# Fitting a minibinder to Cmr5

Near the end of a helix in Cmr5 sits a tyrosine, offering a broad aromatic ring for a binder to lean on. Around it lie a hydrophobic patch and several charged side chains. The target is the CRISPR type III-B/RAMP module-associated protein Cmr5 from Thermoproteaceae, and its designed partner was a helical minibinder of 67 residues.

Target sequence: MPYGSSRFYSNVVQSFRNGDYDAGLRTLAGYRVYRTTSASFRKIYNMIIPVLDKIISSSDADLRNYSRALFRLNVVIEYQKNRSVIDEDLANGIKQALDDIRNAKDPQQARKLAETLRDSLDAFLAYVIYGIKRGEEEWL

Starting binder: MKKVSELTKEEKKEYKKLKFEELKLAFKFIRELRGLAGNLEARLKKQLKGSPVFRKIKRRMEKILSN

Predicted complex (target, then binder):
């Protein structure tokens, strides 16, 4: 079942998946958050990235071993969303991307989708360091 | 210093372009720093602070806001 609509998913993750990093970064340059802080994002970043790194470096035989880890990450992200410490748009986008990896048709796609999500989260990290824009902040 | 709402349409366009360039540079450095030992964020901040390109971007953004 698809999660709610997500600008992060549609315009950052999917742009990176298609190799259009500039389009995804332009979306992030104007991205707004209302709940997400640098701290709340770094917490989920540090939980997700190690799993993605392992998937990217895994042999074909090992990739089935990560399905449960990906599901657990989805549960954790949903919990953080329900606590209102990350925005629904970001949470739903990350969950959809994690689910895409879990449901990949073959190992090569799983690794590509994991790398895409890792790139997207790295771009968001850059955003939180230098550009996090809360609701009514004055920059565009 | 101006608020963003006080910028002309042309100034807003230039400011947004500079934010994009800032983000792109930071993203590039994160990718270069991935896999190295130590704190990624701390290393990123140090590398950006030492970058002439980053400093030029920041100076141009400050100029727009101080008109």
């Amino acid at each position: 079942m698809p999660y709610g609509s997500s600008r992060f998913y549609s315009n950052v993750v999917q742009s990176f998946r298609n190799g259009d990093y500039d389009a995804g970064l332009r979306t992030l340059a104007g991205y707004r958050v209302y709940r997400t802080t640098s701290a709340s994002f770094r917490k989920i970043y540090n939980m997700i990235i190690p799993v993605l790194d392992k998937i990217i470096s895994s042999s074909d035989a090992d990739l089935r071993n990560y399905s449960r880890a990906l599901f657990r990450l989805n549960v954790v992200i949903e919990y953080q969303k329900n606590r209102s410490v990350i925005d629904e748009d970001l949470a739903n986008g990350i969950k959809q991307a994690l689910d895409d990896i879990r449901n990949a048709k073959d190992p090569q796609q799983a690794r590509k989708l994991a790398e895409t999500l890792r790139d997207s989260l790295d771009a968001f990290l850059a955003y939180v360091i230098y550009g996090i824009k809360r609701g009514e902040e004055e920059w565009l | 210093m101006k608020k963003v709402s006080e910028l002309t349409k042309e100034e807003k366009k230039e400011y947004k372009k500079l934010k994009f360039e800032e983000l792109k540079l930071a993203f590039k450095f994160i990718r270069e720093l991935r896999g190295l030992a130590g704190n990624l964020e701390a290393r990123l901040k140090k590398q950006l602070k030492g970058s002439p390109v980053f400093r030029k971007i920041k100076r141009r953004m400050e100029k727009i806001l101080s008109n």

All structures and outcomes here were computed from models of the interface, not measured.

At the start, the binder's first helix laid F20, L23, F27 and I30 across the patch around target L25 and A126. Binder L48 and F54 met the tyrosine, Y130, while binder K24, R34 and E41 formed salt bridges. Each trial was compared with the reference, the best design up to that point, beginning with this one.

## Trial 1: Positions 12 and 20

The variant with K to I at position 12 and F to G at position 20 was predicted to bind far less avidly than the reference. No reliable pose emerged. Binder K12 had lacked a steady contact, but F20 had rested against target D22, L25 and R26. Glycine removes that ring and tends to loosen helices, making it the likelier cause.

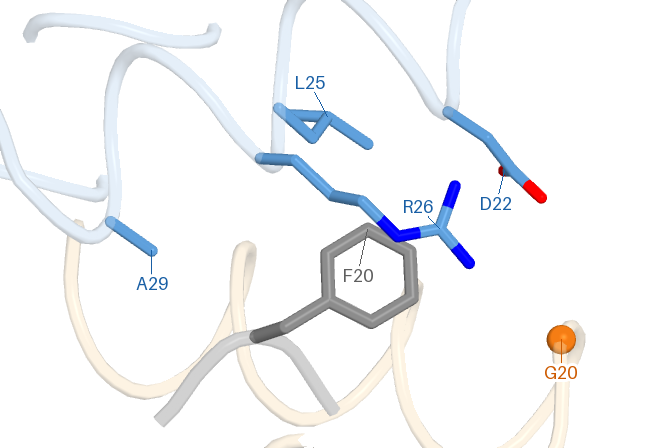
F to G at position 20, overlaid on the earlier pose, with the old side chain gray, the new residue orange and target D22, L25, R26 and A29 blue. The close-ups each come from a single predicted structure, whose polar contacts are dashed; the discussion ignores those that don't recur across predictions.

## Trial 2: Positions 31, 34 and 48

After R to W at position 31, R to V at position 34 and L to W at position 48, the binder was expected to hold on far more loosely than the reference. It could not be placed with confidence. Binder R34 had formed salt bridges with target D53 and D122 and a hydrogen bond to Y45, none of which a valine side chain can supply. The tryptophans also added bulk where R31 had grazed target Y21 and D119 and L48 had met Y130.

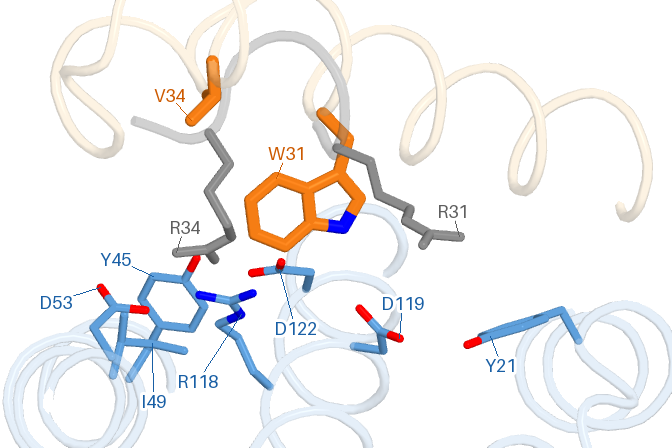
R to V at position 34 and R to W at position 31, overlaid on the earlier pose near target Y21, Y45, D53, D119 and D122.

## Trial 3: Positions 20, 23 and 48

For F to Y at position 20 with L to E at positions 23 and 48, the prediction against the reference was far worse. The model found no convincing pose. Binder L23 had nestled among target L25, L28, A29, A126 and Y127, and L48 against Y130. Burying charges there is probably costly, though the hydroxyl added at position 20 may also have mattered.

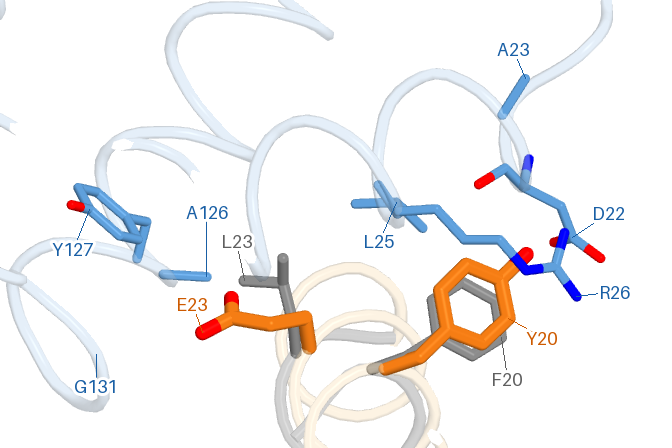
L to E at position 23 and F to Y at position 20, overlaid on the earlier pose near target D22, L25, A126 and Y127.

## Trial 4: Positions 15 and 23

When it came to Y to F at position 15 and L to P at position 23, predicted binding got far worse. The pose became uncertain. Binder Y15, which had leaned on target W139, lost only a hydroxyl. Proline seems the harsher change, since it removes leucine's reach into the hydrophobic patch and cannot donate a helical hydrogen bond.

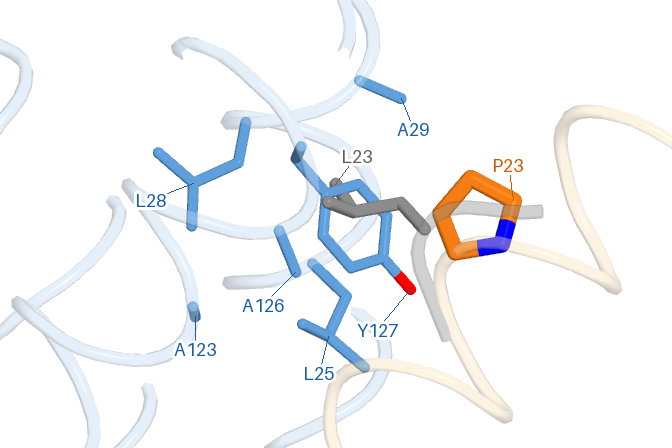
L to P at position 23, with target L25, L28, A29, A126 and Y127.

## Trial 5: Positions 17, 48 and 54

The variant with K to Y at position 17, L to M at position 48 and F to G at position 54 was predicted to bind more avidly than the reference. Methionine kept leucine's contact with target Y130, glycine gave up phenylalanine's, and position 17 had no lasting contact either way. Flexible methionine may suit that ring, but the contacts do not explain the gain. All three substitutions were carried forward in the new reference.

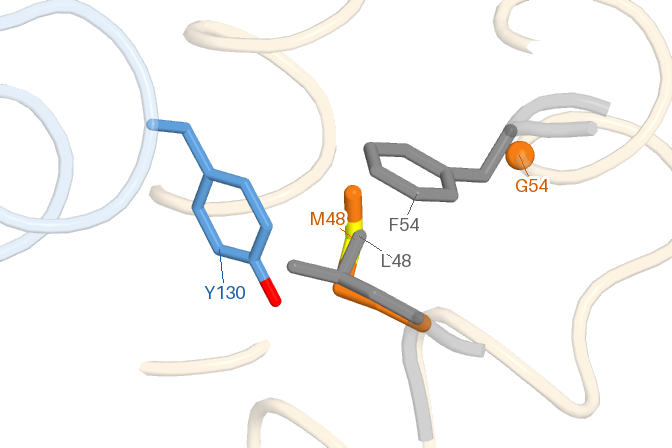
L to M at position 48 and F to G at position 54, with target Y130.

## Trial 6: Positions 34 and 41

After R to M at position 34 and E to R at position 41, the modelled binder held on far more loosely than the reference. It also adopted a different pose. Binder M34 lay against target R42, Y45 and L125, without arginine's bridges to D53 and D122. Binder E41 had paired with target R42, whereas R41 hydrogen-bonded to the backbone of Y130 and G131. The lost charge pairs had probably helped position the binder.

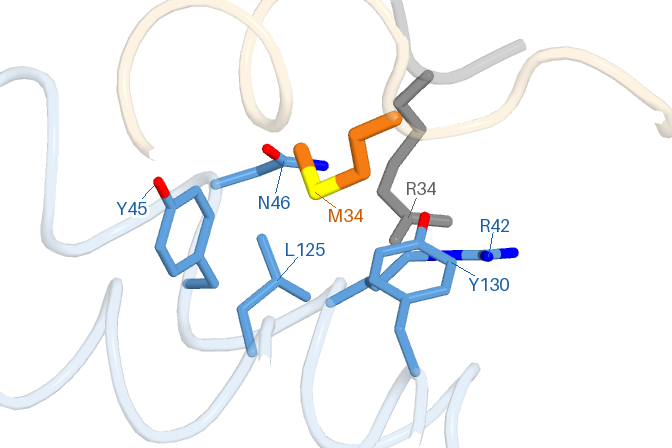
R to M at position 34, with the old binder overlaid on the new pose near target R42, Y45 and L125.

## Trial 7: Positions 19, 22 and 67

For K to L at position 19, E to Y at position 22 and N to S at position 67, the computed result was worse than the reference. Position 19 traded a hydrogen bond to the backbone of target Y130 for packing against W139. Binder Y22 only brushed target Y130 and R134, and position 67 stayed off the interface. Binder F20 gained contact with target Y127, but L23 shifted from L28, A29 and A126 toward Y130, a rearrangement that may explain the decline.

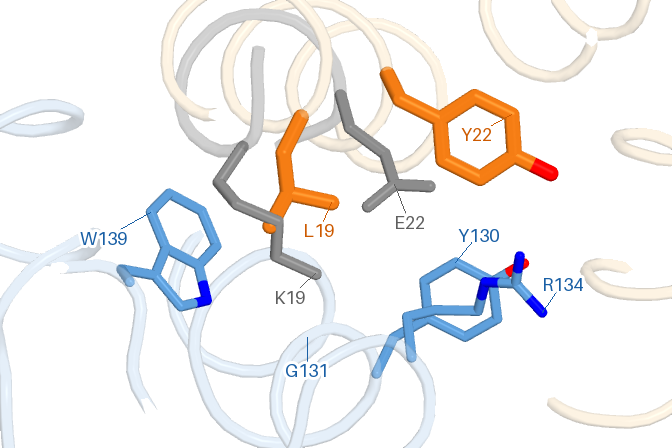
K to L at position 19 and E to Y at position 22, with target Y130, G131, R134 and W139.

## Trial 8: Positions 20, 23 and 45

With F to K at position 20, L to R at position 23 and K to P at position 45, predicted binding got far worse. No dependable pose remained. Two hydrophobic residues covering the patch around target L25 had become charged, a likely mismatch. Binder K45 had only skimmed target I129 and Y130, but proline could have distorted the second helix.

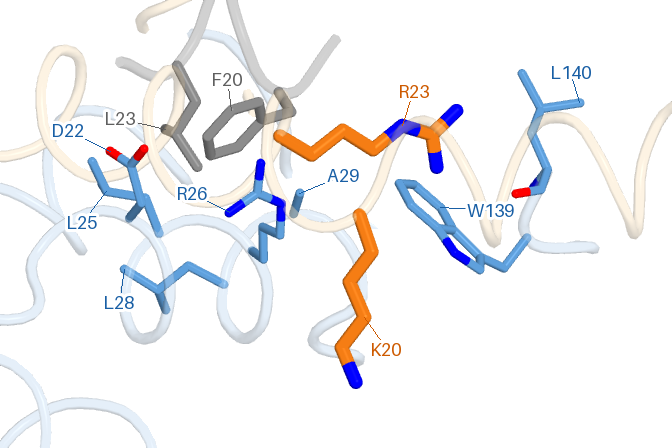
L to R at position 23 and F to K at position 20, overlaid on the earlier pose near target D22, L25, R26, L28 and A29.

## Trial 9: Positions 7, 12 and 15

The variant with L to A at position 7, K to N at position 12 and Y to I at position 15 was expected to bind far less avidly than the reference. Its placement was unresolved. Binder L7 had no stable target contact, K12 had rested on target L140, and Y15 had grazed it. Such modest contacts do not account for so large a loss.

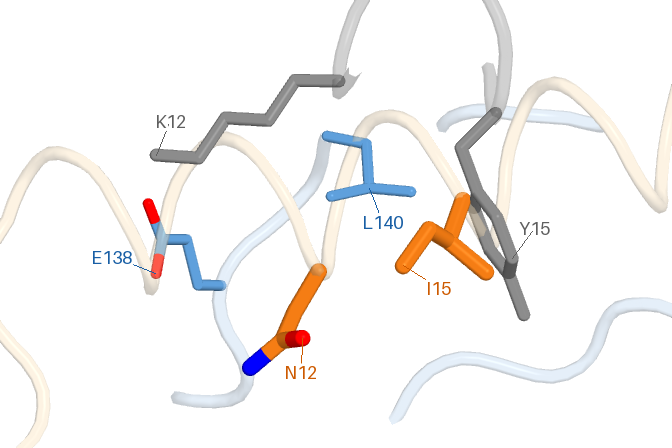
Y to I at position 15 and K to N at position 12, overlaid on the earlier pose near target E138 and L140.

## Trial 10: Positions 19 and 49

After K to L at position 19 and K to D at position 49, the binder was predicted to hold on more tightly than the reference. Leucine exchanged lysine's hydrogen bond to the target Y130 backbone for packing against A29 and G131, and binder K16 also reached A29. Position 49 made no steady contact before or after.

Small target residues plausibly leave room for leucine. The same substitution had met target W139 instead in trial 7, so its effect may depend on the accompanying changes. Both substitutions entered the new reference.

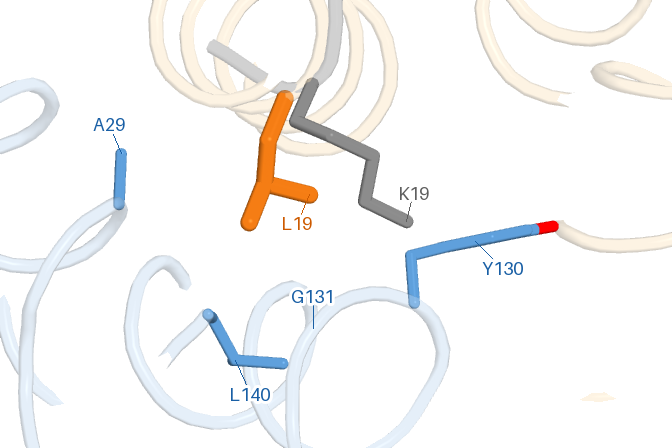
K to L at position 19, with target A29, Y130, G131 and L140.

## Trial 11: Positions 22, 31 and 37

For E to Y at position 22, R to K at position 31 and A to P at position 37, predicted binding was about equivalent to the reference. Tyrosine lay against target Y130 as glutamate had, and the loop proline stayed clear of the target. Binder K31 turned a glancing contact with target D119 into a salt bridge, yet there was no net benefit and the reference stood.

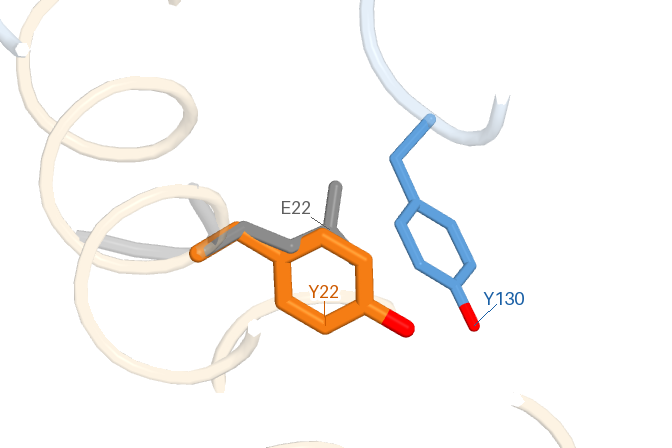
E to Y at position 22, with target Y130.

## Trial 12: Positions 27 and 41

As for F to R at position 27 and E to D at position 41, computed binding got far worse. No credible pose appeared. Binder F27 had sat among target F16, Y21, L25, D119, D122 and A123, where arginine probably replaces a nonpolar ring poorly despite the nearby acids. The shorter aspartate may also have struggled to reach target R42.

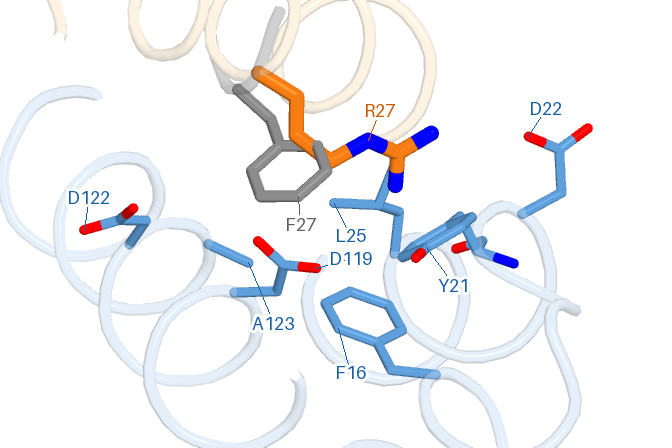
F to R at position 27, overlaid on the earlier pose near target F16, Y21, L25, D119, D122 and A123.

## Trial 13: Positions 39, 45 and 55

The variant with N to P at position 39, K to H at position 45 and R to Q at position 55 was predicted to bind less avidly than the reference. Histidine settled against target Y130, which lysine had only brushed, while positions 39 and 55 remained without steady contacts. Binder K16 moved from target A29 to W139. That suggests a shifted fit, though no single cause is clear.

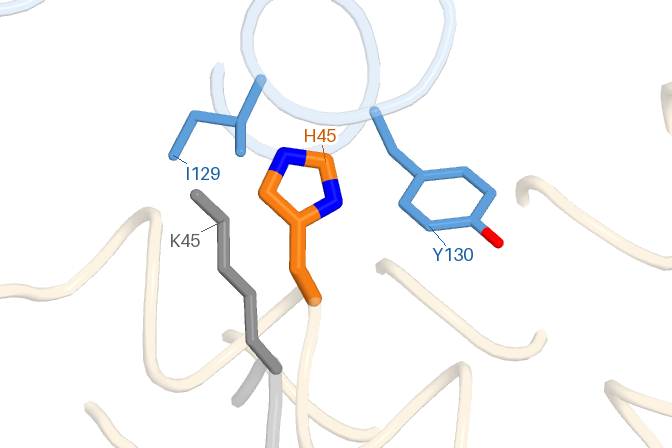
K to H at position 45, with target I129 and Y130.

## Trial 14: Positions 15 and 20

After Y to E at position 15 and F to Y at position 20, the binder was expected to hold on far more loosely than the reference. It had no well-defined pose. Binder Y15 had scarcely reached target K133, whereas F20 had pressed against D22, L25 and R26. A hydroxyl may fit badly there, but as in trial 3, it was not tested alone.

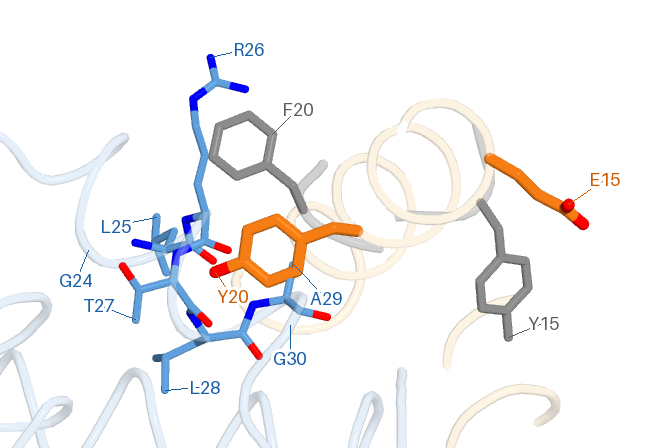
F to Y at position 20 and Y to E at position 15, overlaid on the earlier pose near target L25, R26 and A29.

## Trial 15: Positions 3, 19 and 41

For K to L at position 3, L to A at position 19 and E to Q at position 41, the prediction came out far worse than the reference. The pose was unreliable. Binder K3 had merely grazed target E137, so the other changes look more consequential: alanine has less reach toward target A29 and G131, and neutral glutamine cannot form a salt bridge with R42.

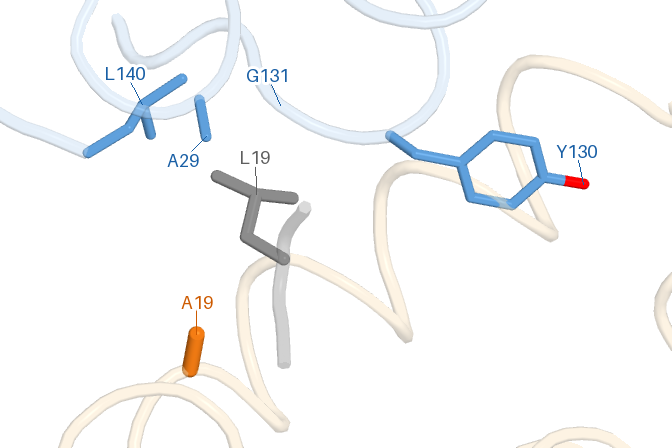
L to A at position 19, overlaid on the earlier pose near target A29, Y130 and G131.

## Trial 16: Positions 16, 22 and 31

When it came to K to R at position 16, E to Y at position 22 and R to K at position 31, predicted binding stayed about where it was. Arginine extended the contact with target A29 to G30, Y22 lay on target Y130, and K31 only skimmed D119. Binder E41 also gained packing against target R42. The substituted positions seemed tolerant, and the reference was kept.

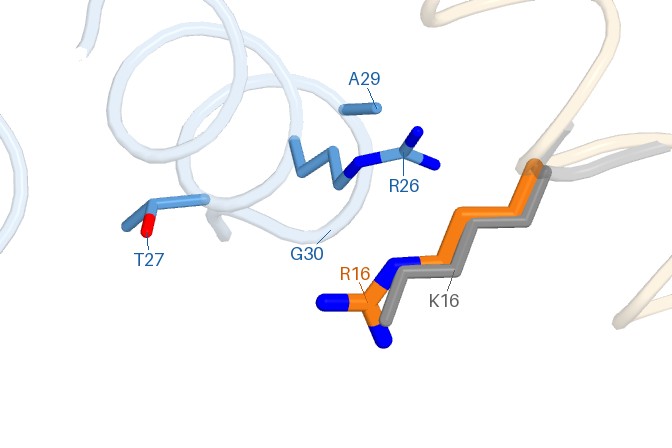
K to R at position 16, with target R26, T27, A29 and G30.

## Trial 17: Positions 19 and 22

The variant with L to V at position 19 and E to A at position 22 was predicted to bind less avidly than the reference. Valine still touched target A29 but lost G131, while alanine retained contact with Y130. The salt bridge from binder K24 to target D22 also disappeared. Valine's shorter reach and that lost charge pair could both have contributed.

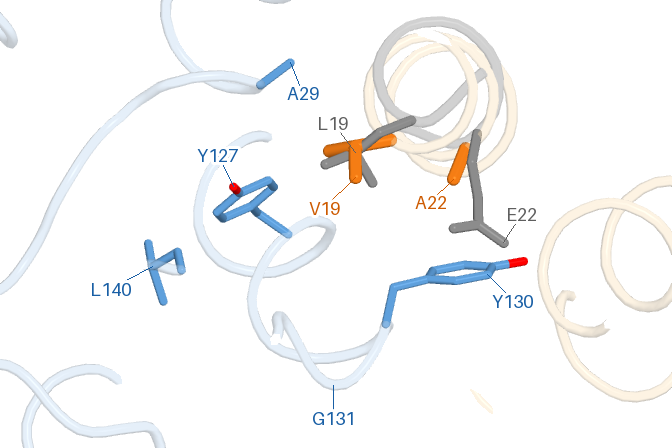
L to V at position 19 and E to A at position 22, with target A29, Y127, Y130 and G131.

## Trial 18: Positions 14 and 23

After E to A at position 14 and L to I at position 23, the modelled binder held on far more loosely than the reference. It could not be docked convincingly. Binder E14 had no regular target contact, while L23 had fitted among target L28, A29, A126 and Y127. Isoleucine is also hydrophobic but branches closer to the backbone, so shape may matter here, although an effect of position 14 cannot be excluded.

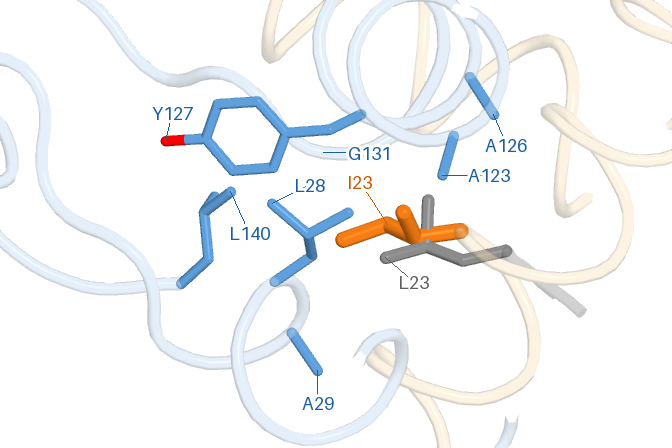
L to I at position 23, overlaid on the earlier pose near target L28, A29, A126 and Y127.

## The final design

The best design came from trial 10 and was predicted to bind far better than the start. It carried K to Y at position 17, K to L at position 19, L to M at position 48, K to D at position 49 and F to G at position 54.

Final binder: MKKVSELTKEEKKEYKYLLFEELKLAFKFIRELRGLAGNLEARLKKQMDGSPVGRKIKRRMEKILSN

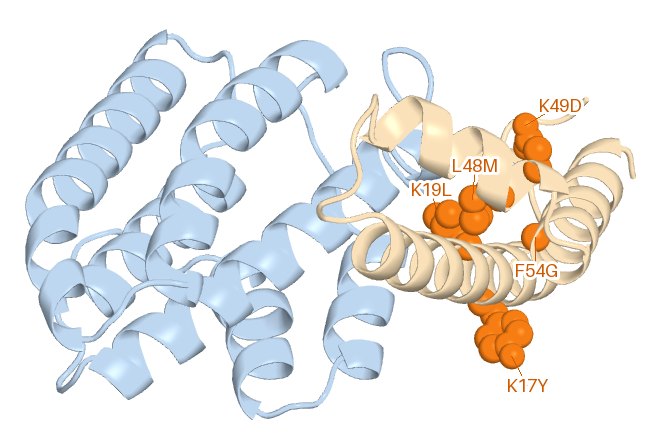
The final complex, with the target pale blue, the binder pale orange and side chains that differ from the start as orange spheres.

## What Cmr5 wants from a binder

The predictions favor a hydrophobic stripe on the binder's first helix: phenylalanines at 20 and 27, leucine at 23 and the untested isoleucine at 30. Beside it, they favor a leucine at 19 that spans target A29 and G131. Target Y130 was covered by binder E22, A26, L44 and M48, with no need for a ring at 54.

They also favor complementary charges around this core, with binder K24 facing target D22, R34 facing D53 and D122, and E41 facing R42. Positions 16, 22 and 31 allowed some variation without a predicted gain.

The changes to avoid are charges in the stripe, glycine or proline within it, shorter side chains at 19 and the loss of salt bridges at 34 and 41. Even tyrosine at 20 and isoleucine at 23 appeared only in variants predicted to be far worse. Because substitutions always came in groups, each of these preferences remains an inference.